The target is a bacterial PqqD family protein. Its site spans helices, strands and loops, and mixes hydrophobic side chains with charged ones, many of them acidic.

Target sequence: MKITFSDCVVVPDGVLISQLQQESVILNLESEAYFGLDDVGTRFLTVLTSSDSIAAAYEKLRAEYDVDAEVLRRDILDLVDKLIDQGLLIHT

The binder is a 121-residue nanobody that starts as: QVQLVESGGGLVQAGDSLRLSCAASGLSIAFYNLGWFRQAPGREREFVASIAKGFTTGYGTDSVKGRFAISRDNAKNTMYLQMNSLKPEDTAVYYCAASREEPTGLDYDYWGQGTQVTVSS

The predicted pose of the binder on its target:
Amino acid sequence: MKITFSDCVVVPDGVLISQLQQESVILNLESEAYFGLDDVGTRFLTVLTSSDSIAAAYEKLRAEYDVDAEVLRRDILDLVDKLIDQGLLIHT
Amino acid sequence: QVQLVESGGGLVQAGDSLRLSCAASGLSIAFYNLGWFRQAPGREREFVASIAKGFTTGYGTDSVKGRFAISRDNAKNTMYLQMNSLKPEDTAVYYCAASREEPTGLDYDYWGQGTQVTVSS
């Protein structure tokens, strides 16, 4: 499955996210799989799921992280791809 | 300058546990994919475990699954390899590695110098 910056992502039903301090734990109730995100991954997920598109999330994250623009784009897409692969996000 | 420095290796007996540390300087591990590899004498360097940037949960190769766990501590800029139920076949030099982009095989950007782990029967 290929995802692009114009796509939107949402957390599907049956996925529980709990934030502890600046990290998060994600449980896919259907697969019973457990995943942990560190502070960076948690912030990316938070901004992604509160933005209208991946592109909108990227613009917000640019202001927060001192990384090259193209590197940040790849970081975001890599995280999204991994989360979709695990059933923790879906694109629309 | 980027440096990765492994520590915690040594001589242990089969069944023992050992925790390797890899301290990083010149980069923030929070933005890197991290991995542990090992190389026994006369053999090629092989993948042991990895953890993707953004995650606290990692993946280990089949031969160490359930026994070894990779972790990261972004605040200390250090990654770890917890090794439980060690076997003589785990004897090797262990290397940590970091990559900005998703790595393929041994294509990591930075490598540590290695730390020897020897497991006697």

Residues are numbered sequentially along each chain, not by an antibody scheme, and all substitutions are in the binder. Every structure and binding change here is a computed prediction, not an experimental observation.

## Variant 1

Q: Is the binder predicted to bind better with G54F and L106F?

A: Yes, better, and this becomes the baseline. In CDR2, Phe54 keeps glycine's backbone hydrogen bond to target Asp38 and lays its ring against target Val40, Gly41, Phe44, Asp75 and Leu79. Position 106, in CDR3, makes no lasting contact either way. Covering that largely hydrophobic patch is the likely gain, though the substitutions are not tested separately.

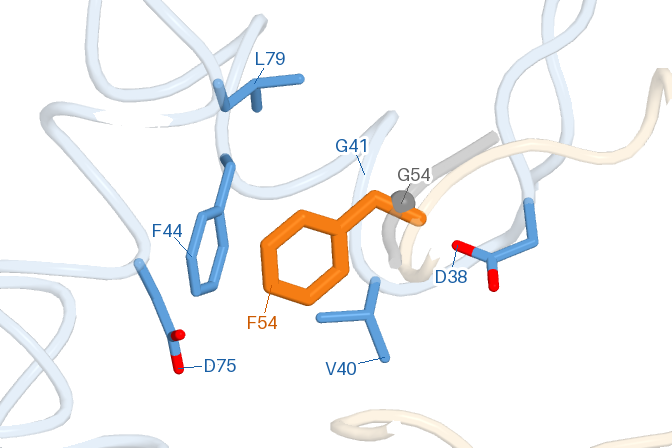
G54F beside target Asp38, Val40, Gly41, Phe44, Asp75 and Leu79, with the old side chain gray, the new one orange and target residues blue. In every panel, a dashed line is a polar contact in that particular model; the description keeps to bonds found in a majority of the models.

## Variant 2

Q: Is G58T worth pursuing for binding?

A: Yes, it is predicted to bind better and is carried forward. Neither residue at this CDR2 position steadily touches the target. Elsewhere, binder Arg100 trades its salt bridge with target Asp75 for contact with Val71, and binder Phe54 and Thr57 lose target Leu79 and Tyr34, respectively. These shifts do not explain the gain.

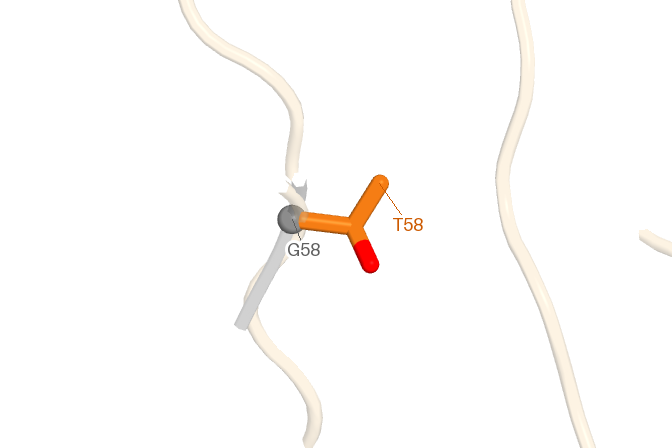
G58T, with no target residue near enough to draw.

## Variant 3

Q: Relative to the baseline, does F54L with R100H give a tighter or looser binder?

A: Neither; predicted affinity is about the same, and the baseline stays. Leu54 still covers target Val40, Gly41 and Phe44, though not Asp75. In CDR3, His100 touches target Val71 as arginine does. An aliphatic side chain can apparently replace the ring at 54.

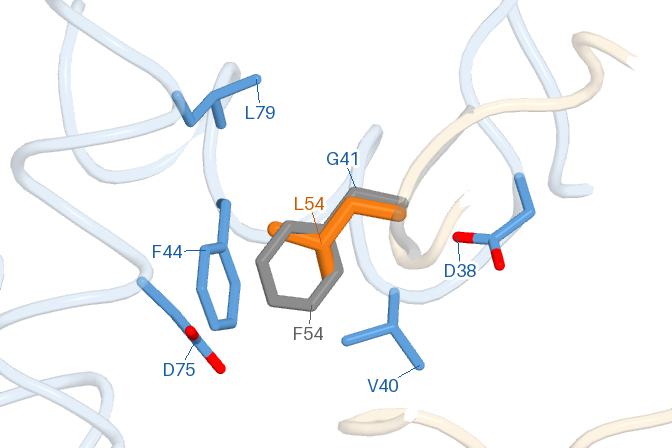
F54L near target Val40, Gly41, Phe44 and Asp75.

## Variant 4

Q: Which way does predicted binding move with F31L and F55I?

A: Sharply downward, so both are dropped. In CDR1, Leu31 keeps target Val67 but loses Val40, Phe44 and Tyr65. In CDR2, Ile55 keeps target Phe35 but loses Leu37, Leu79 and Lys82. Thinning two hydrophobic contacts at once probably outweighs binder Arg100's restored salt bridge to target Asp75.

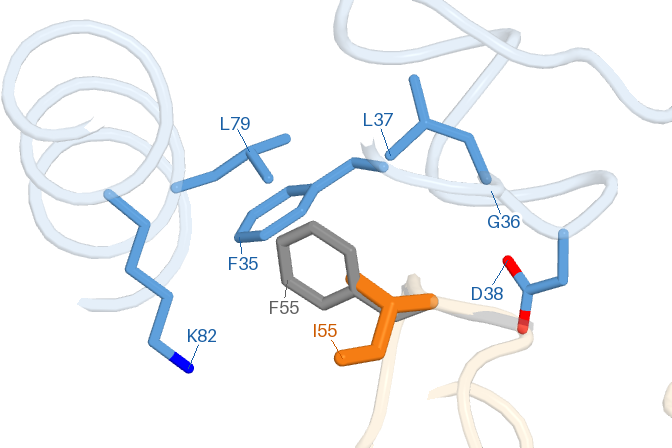
F55I near target Phe35, Leu37, Leu79 and Lys82.

## Variant 5

Q: F54M with R100F: gain, loss or wash?

A: A predicted loss, and neither is kept. Met54 exchanges target Val40 for Leu79, while Phe100 retains arginine's contact with target Val71. Methionine's flexibility or the removal of positive charge near an acidic surface could be responsible; the contacts do not settle it.

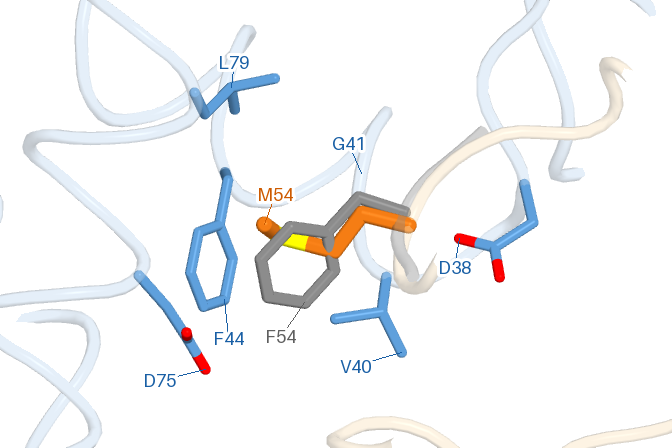
F54M near target Val40, Phe44, Asp75 and Leu79.

## Variant 6

Q: Do A52Y and F54Y improve predicted binding?

A: No, it is about the same, and the baseline stands. Tyr52, in CDR2, loses alanine's glancing contact with target Lys82. Tyr54 adds a hydrogen bond to target Asp75 but loses Gly41. The new bond may only repay the cost of stripping water from the hydroxyl.

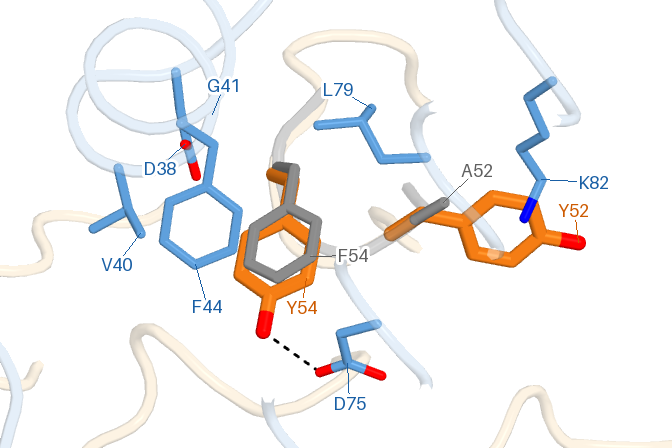
F54Y and A52Y near target Val40, Phe44, Asp75 and Lys82.

## Variant 7

Q: Is F54S with E101L worth pursuing?

A: No, predicted binding is far worse. Ser54 removes the ring covering target Val40, Gly41 and Phe44, while Leu101 removes a CDR3 negative charge near target Asp78. Any relief of repulsion seems insufficient, but the variant cannot be placed reliably, so its contacts are unknown.

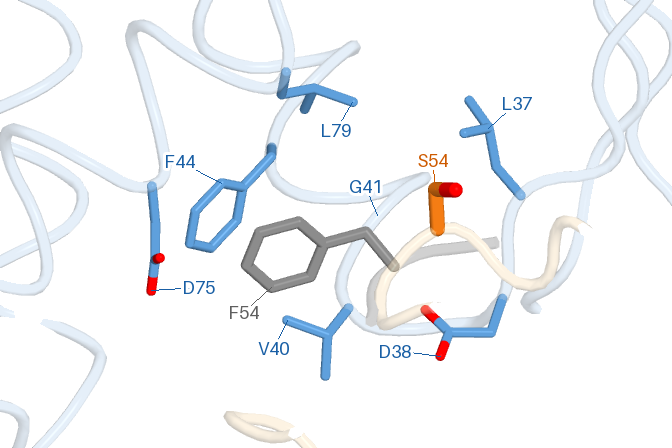
F54S laid onto the baseline's pose, near target Asp38, Val40, Gly41 and Phe44.

## Variant 8

Q: Does F54S alone make a tighter or looser binder than the baseline?

A: Much looser in the prediction, and it is discarded. Again no dependable binding geometry emerges. This isolates position 54: small, polar serine presumably cannot cover the patch around target Val40 and Phe44 as phenylalanine does.

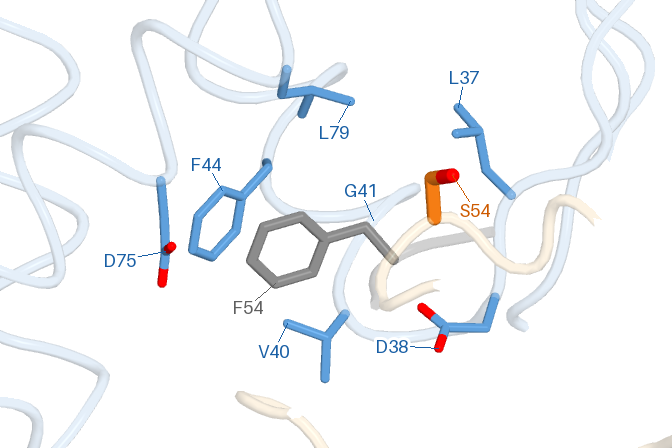
F54S alone, overlaid on the baseline's pose near target Val40, Phe44 and Leu79.

## Variant 9

Q: In which direction do K53N and T56F shift computed binding?

A: Steeply downward, and neither is kept. In CDR2, Asn53 loses lysine's salt bridge and only grazes target Asp75. Phe56 keeps the backbone pairing with target Gly36 and reaches Glu23 and Val25, but loses threonine's side-chain hydrogen bond to Gly36 and its contact with Asp38. Either lost polar interaction could matter.

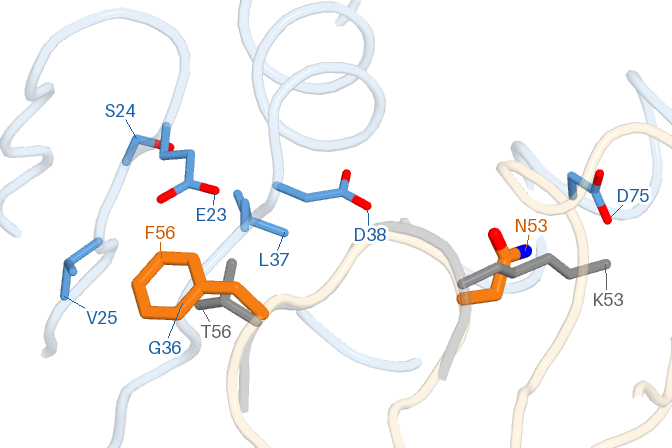
T56F and K53N near target Glu23, Val25, Gly36 and Asp75.

## Variant 10

Q: A quick check on T57S: gain, loss or wash?

A: A predicted wash, so threonine stays. In CDR2, Thr57 hydrogen-bonds to the backbone of target Gly36, which Ser57 merely brushes. That bond appears to contribute little.

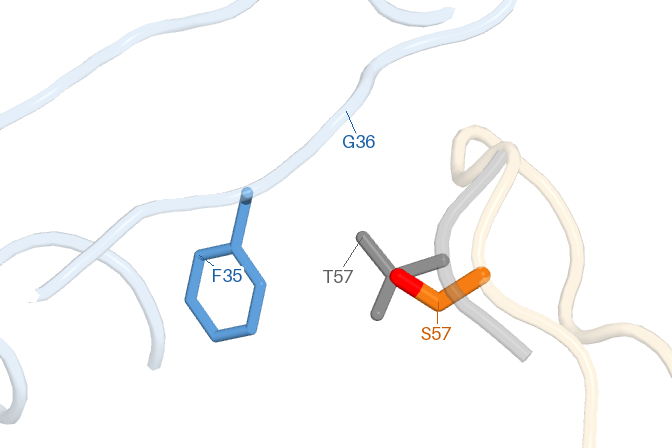
T57S beside target Phe35 and Gly36.

## Variant 11

Q: Is binding expected to improve with E102P and F106L?

A: No, it stays about the same, as does the baseline. In CDR3, Pro102 gives up a salt bridge to target Lys82, and position 106 still has no stable contact. Both that bridge and the Phe106 ring look dispensable, unless their effects cancel.

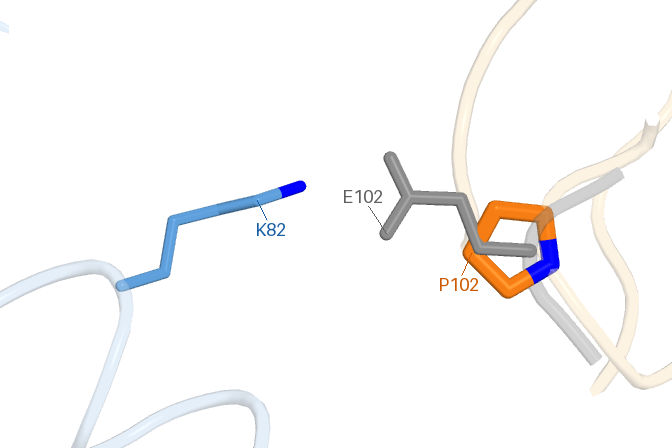
E102P beside target Lys82.

## Variant 12

Q: Does F31H merit pursuing?

A: No, it is predicted to bind worse. His31 keeps target Val67 and hydrogen-bonds to Asp75, but loses Val40, Phe44 and Tyr65. Binder Lys53 and Arg100 gain salt bridges to target Asp78 and Asp75, respectively. These polar gains apparently cannot replace a nonpolar ring against a hydrophobic cluster.

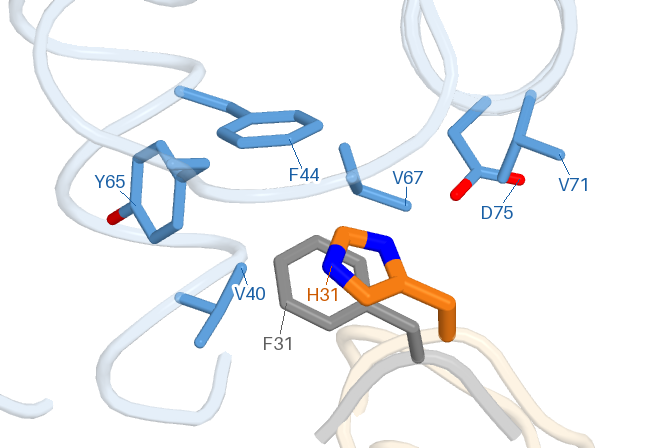
F31H near target Val40, Phe44, Tyr65, Val67 and Asp75.

## Variant 13

Q: Is F54V with F55Q tighter or looser than the baseline?

A: Far looser by prediction, and both are dropped. No trustworthy pose is found. Valine may be too short to cover the patch at target Phe44, and glutamine too polar for target Phe35, Leu37 and Leu79. Their shares cannot be separated.

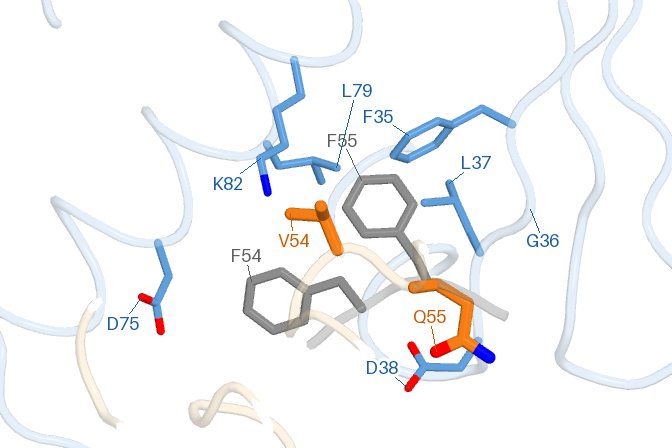
F54V and F55Q with target Phe35, Leu37, Asp75 and Leu79.

## Variant 14

Q: Which way, if any, does F55L move predicted binding?

A: Neither way appreciably, so Phe55 stays. Leu55 keeps target Phe35 while losing Leu37, Leu79 and Lys82, a tolerance the contacts do not explain. Ile55 loses the same contacts, so the drop in variant 4 may reflect F31L or isoleucine's different branching.

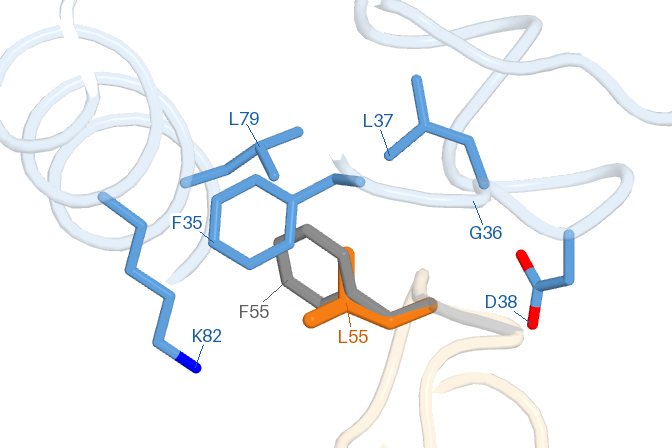
F55L near target Phe35, Leu37, Leu79 and Lys82.

## Variant 15

Q: A52E with S99G: gain, loss or wash?

A: A predicted gain, and the pair joins the baseline. Where alanine scarcely reaches target Lys82, Glu52 forms a salt bridge. Position 99, in CDR3, has no persistent contact before or after, but neighbouring Arg100 regains its bridge to target Asp75. Charge pairing is a plausible cause, though glycine may also help by letting the loop adjust.

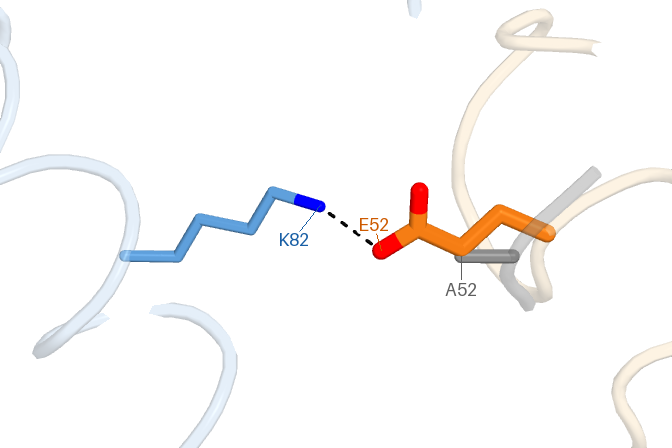
A52E beside target Lys82.

## Variant 16

Q: Does F55K give better modelled binding?

A: No, worse, and it is not kept. Lys55 retains target Phe35 but loses Leu37, Leu79 and Lys82. Leucine sheds those contacts harmlessly on the previous baseline, so the likelier problem is positive charge on a hydrophobic surface near target Lys82.

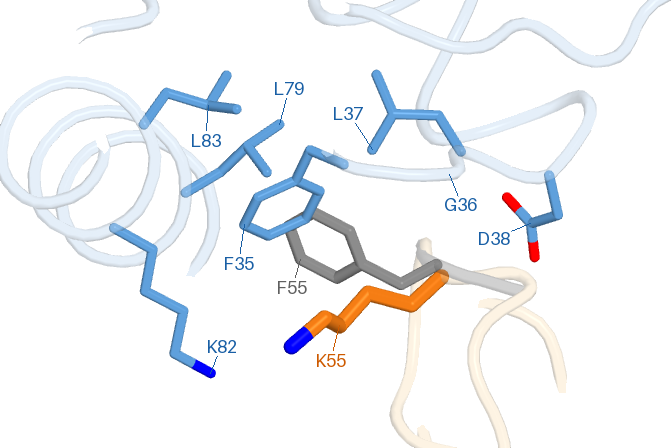
F55K near target Phe35, Leu37, Leu79, Lys82 and Leu83.

## Variant 17

Q: Is F54I worth taking forward?

A: Not for binding, which is predicted to be essentially unchanged. Ile54 keeps the backbone bond to target Asp38 and contact with Val40 and Phe44, trading Gly41 and Asp75 for Leu79. As with leucine, aromaticity seems unnecessary here.

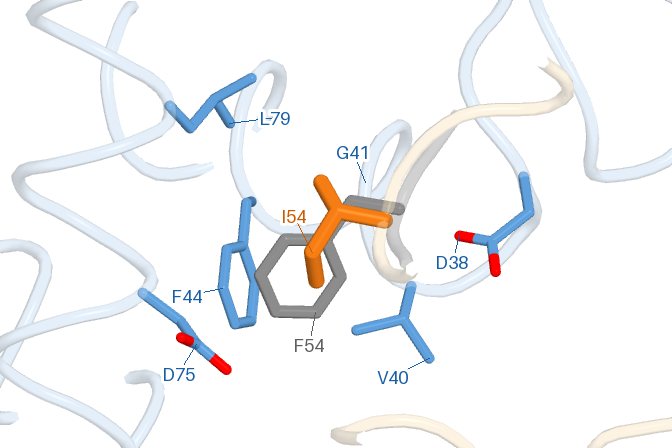
F54I near target Asp38, Val40, Phe44 and Leu79.

## Variant 18

Q: Do T56Q and T57V tighten or loosen binding?

A: Neither; computed affinity roughly matches the baseline, which stays. Gln56 keeps the backbone pairing with target Gly36, and its side chain hydrogen-bonds to target Glu23 instead of Gly36. Val57 rests more fully against target Phe35. Threonine thus appears replaceable at both positions.

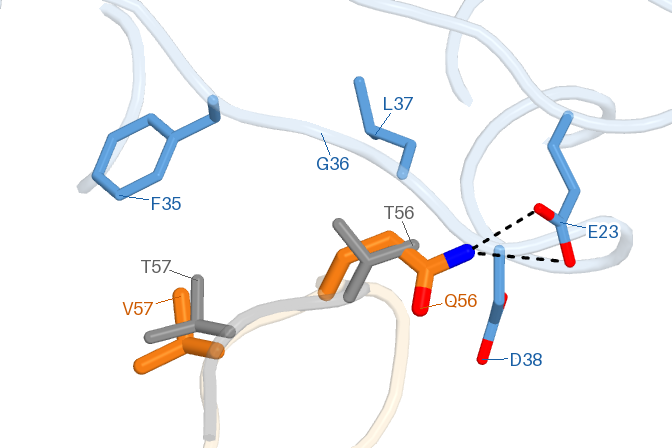
T56Q and T57V near target Glu23, Phe35, Gly36, Leu37 and Asp38.

## What the target wants

The best design is variant 15, carrying A52E, G54F, G58T, S99G and L106F. It is predicted to bind far better than the start.

Its sequence: QVQLVESGGGLVQAGDSLRLSCAASGLSIAFYNLGWFRQAPGREREFVASIEKFFTTTYGTDSVKGRFAISRDNAKNTMYLQMNSLKPEDTAVYYCAAGREEPTGFDYDYWGQGTQVTVSS

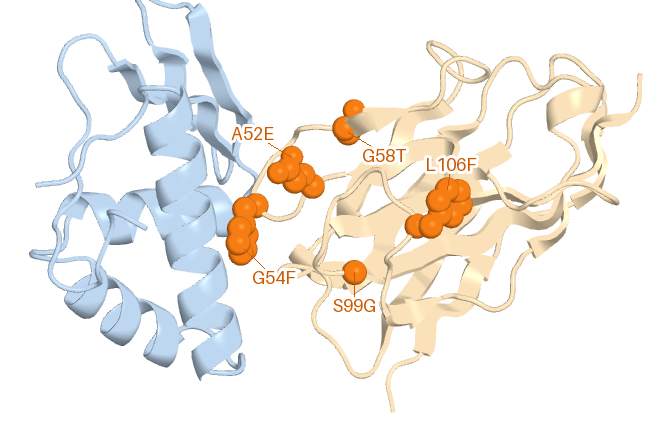
The final complex, with the target pale blue, the binder pale orange and side chains that differ from the start as orange spheres.

The predictions favor hydrophobic side chains at binder positions 31, 54 and 55. Position 31 prefers phenylalanine against target Phe44, Tyr65 and Val67. Position 54 suits phenylalanine or isoleucine over target Val40 and Phe44, with leucine and tyrosine tolerated in paired substitutions. Position 55 accepts phenylalanine or leucine against target Phe35.

Around this core, the favored design pairs the backbones of binder residues 54 and 56 with target Asp38 and Gly36. It also matches charges: binder Glu52 meets target Lys82, and binder Lys53 and Arg100 meet target Asp75. Binder Thr58 helps without steady contact.

In the binder, the predictions disfavor serine at 54, histidine at 31 and lysine at 55. They also disfavor the pairs F31L/F55I, F54M/R100F, F54V/F55Q and K53N/T56F, where the responsible substitution remains uncertain.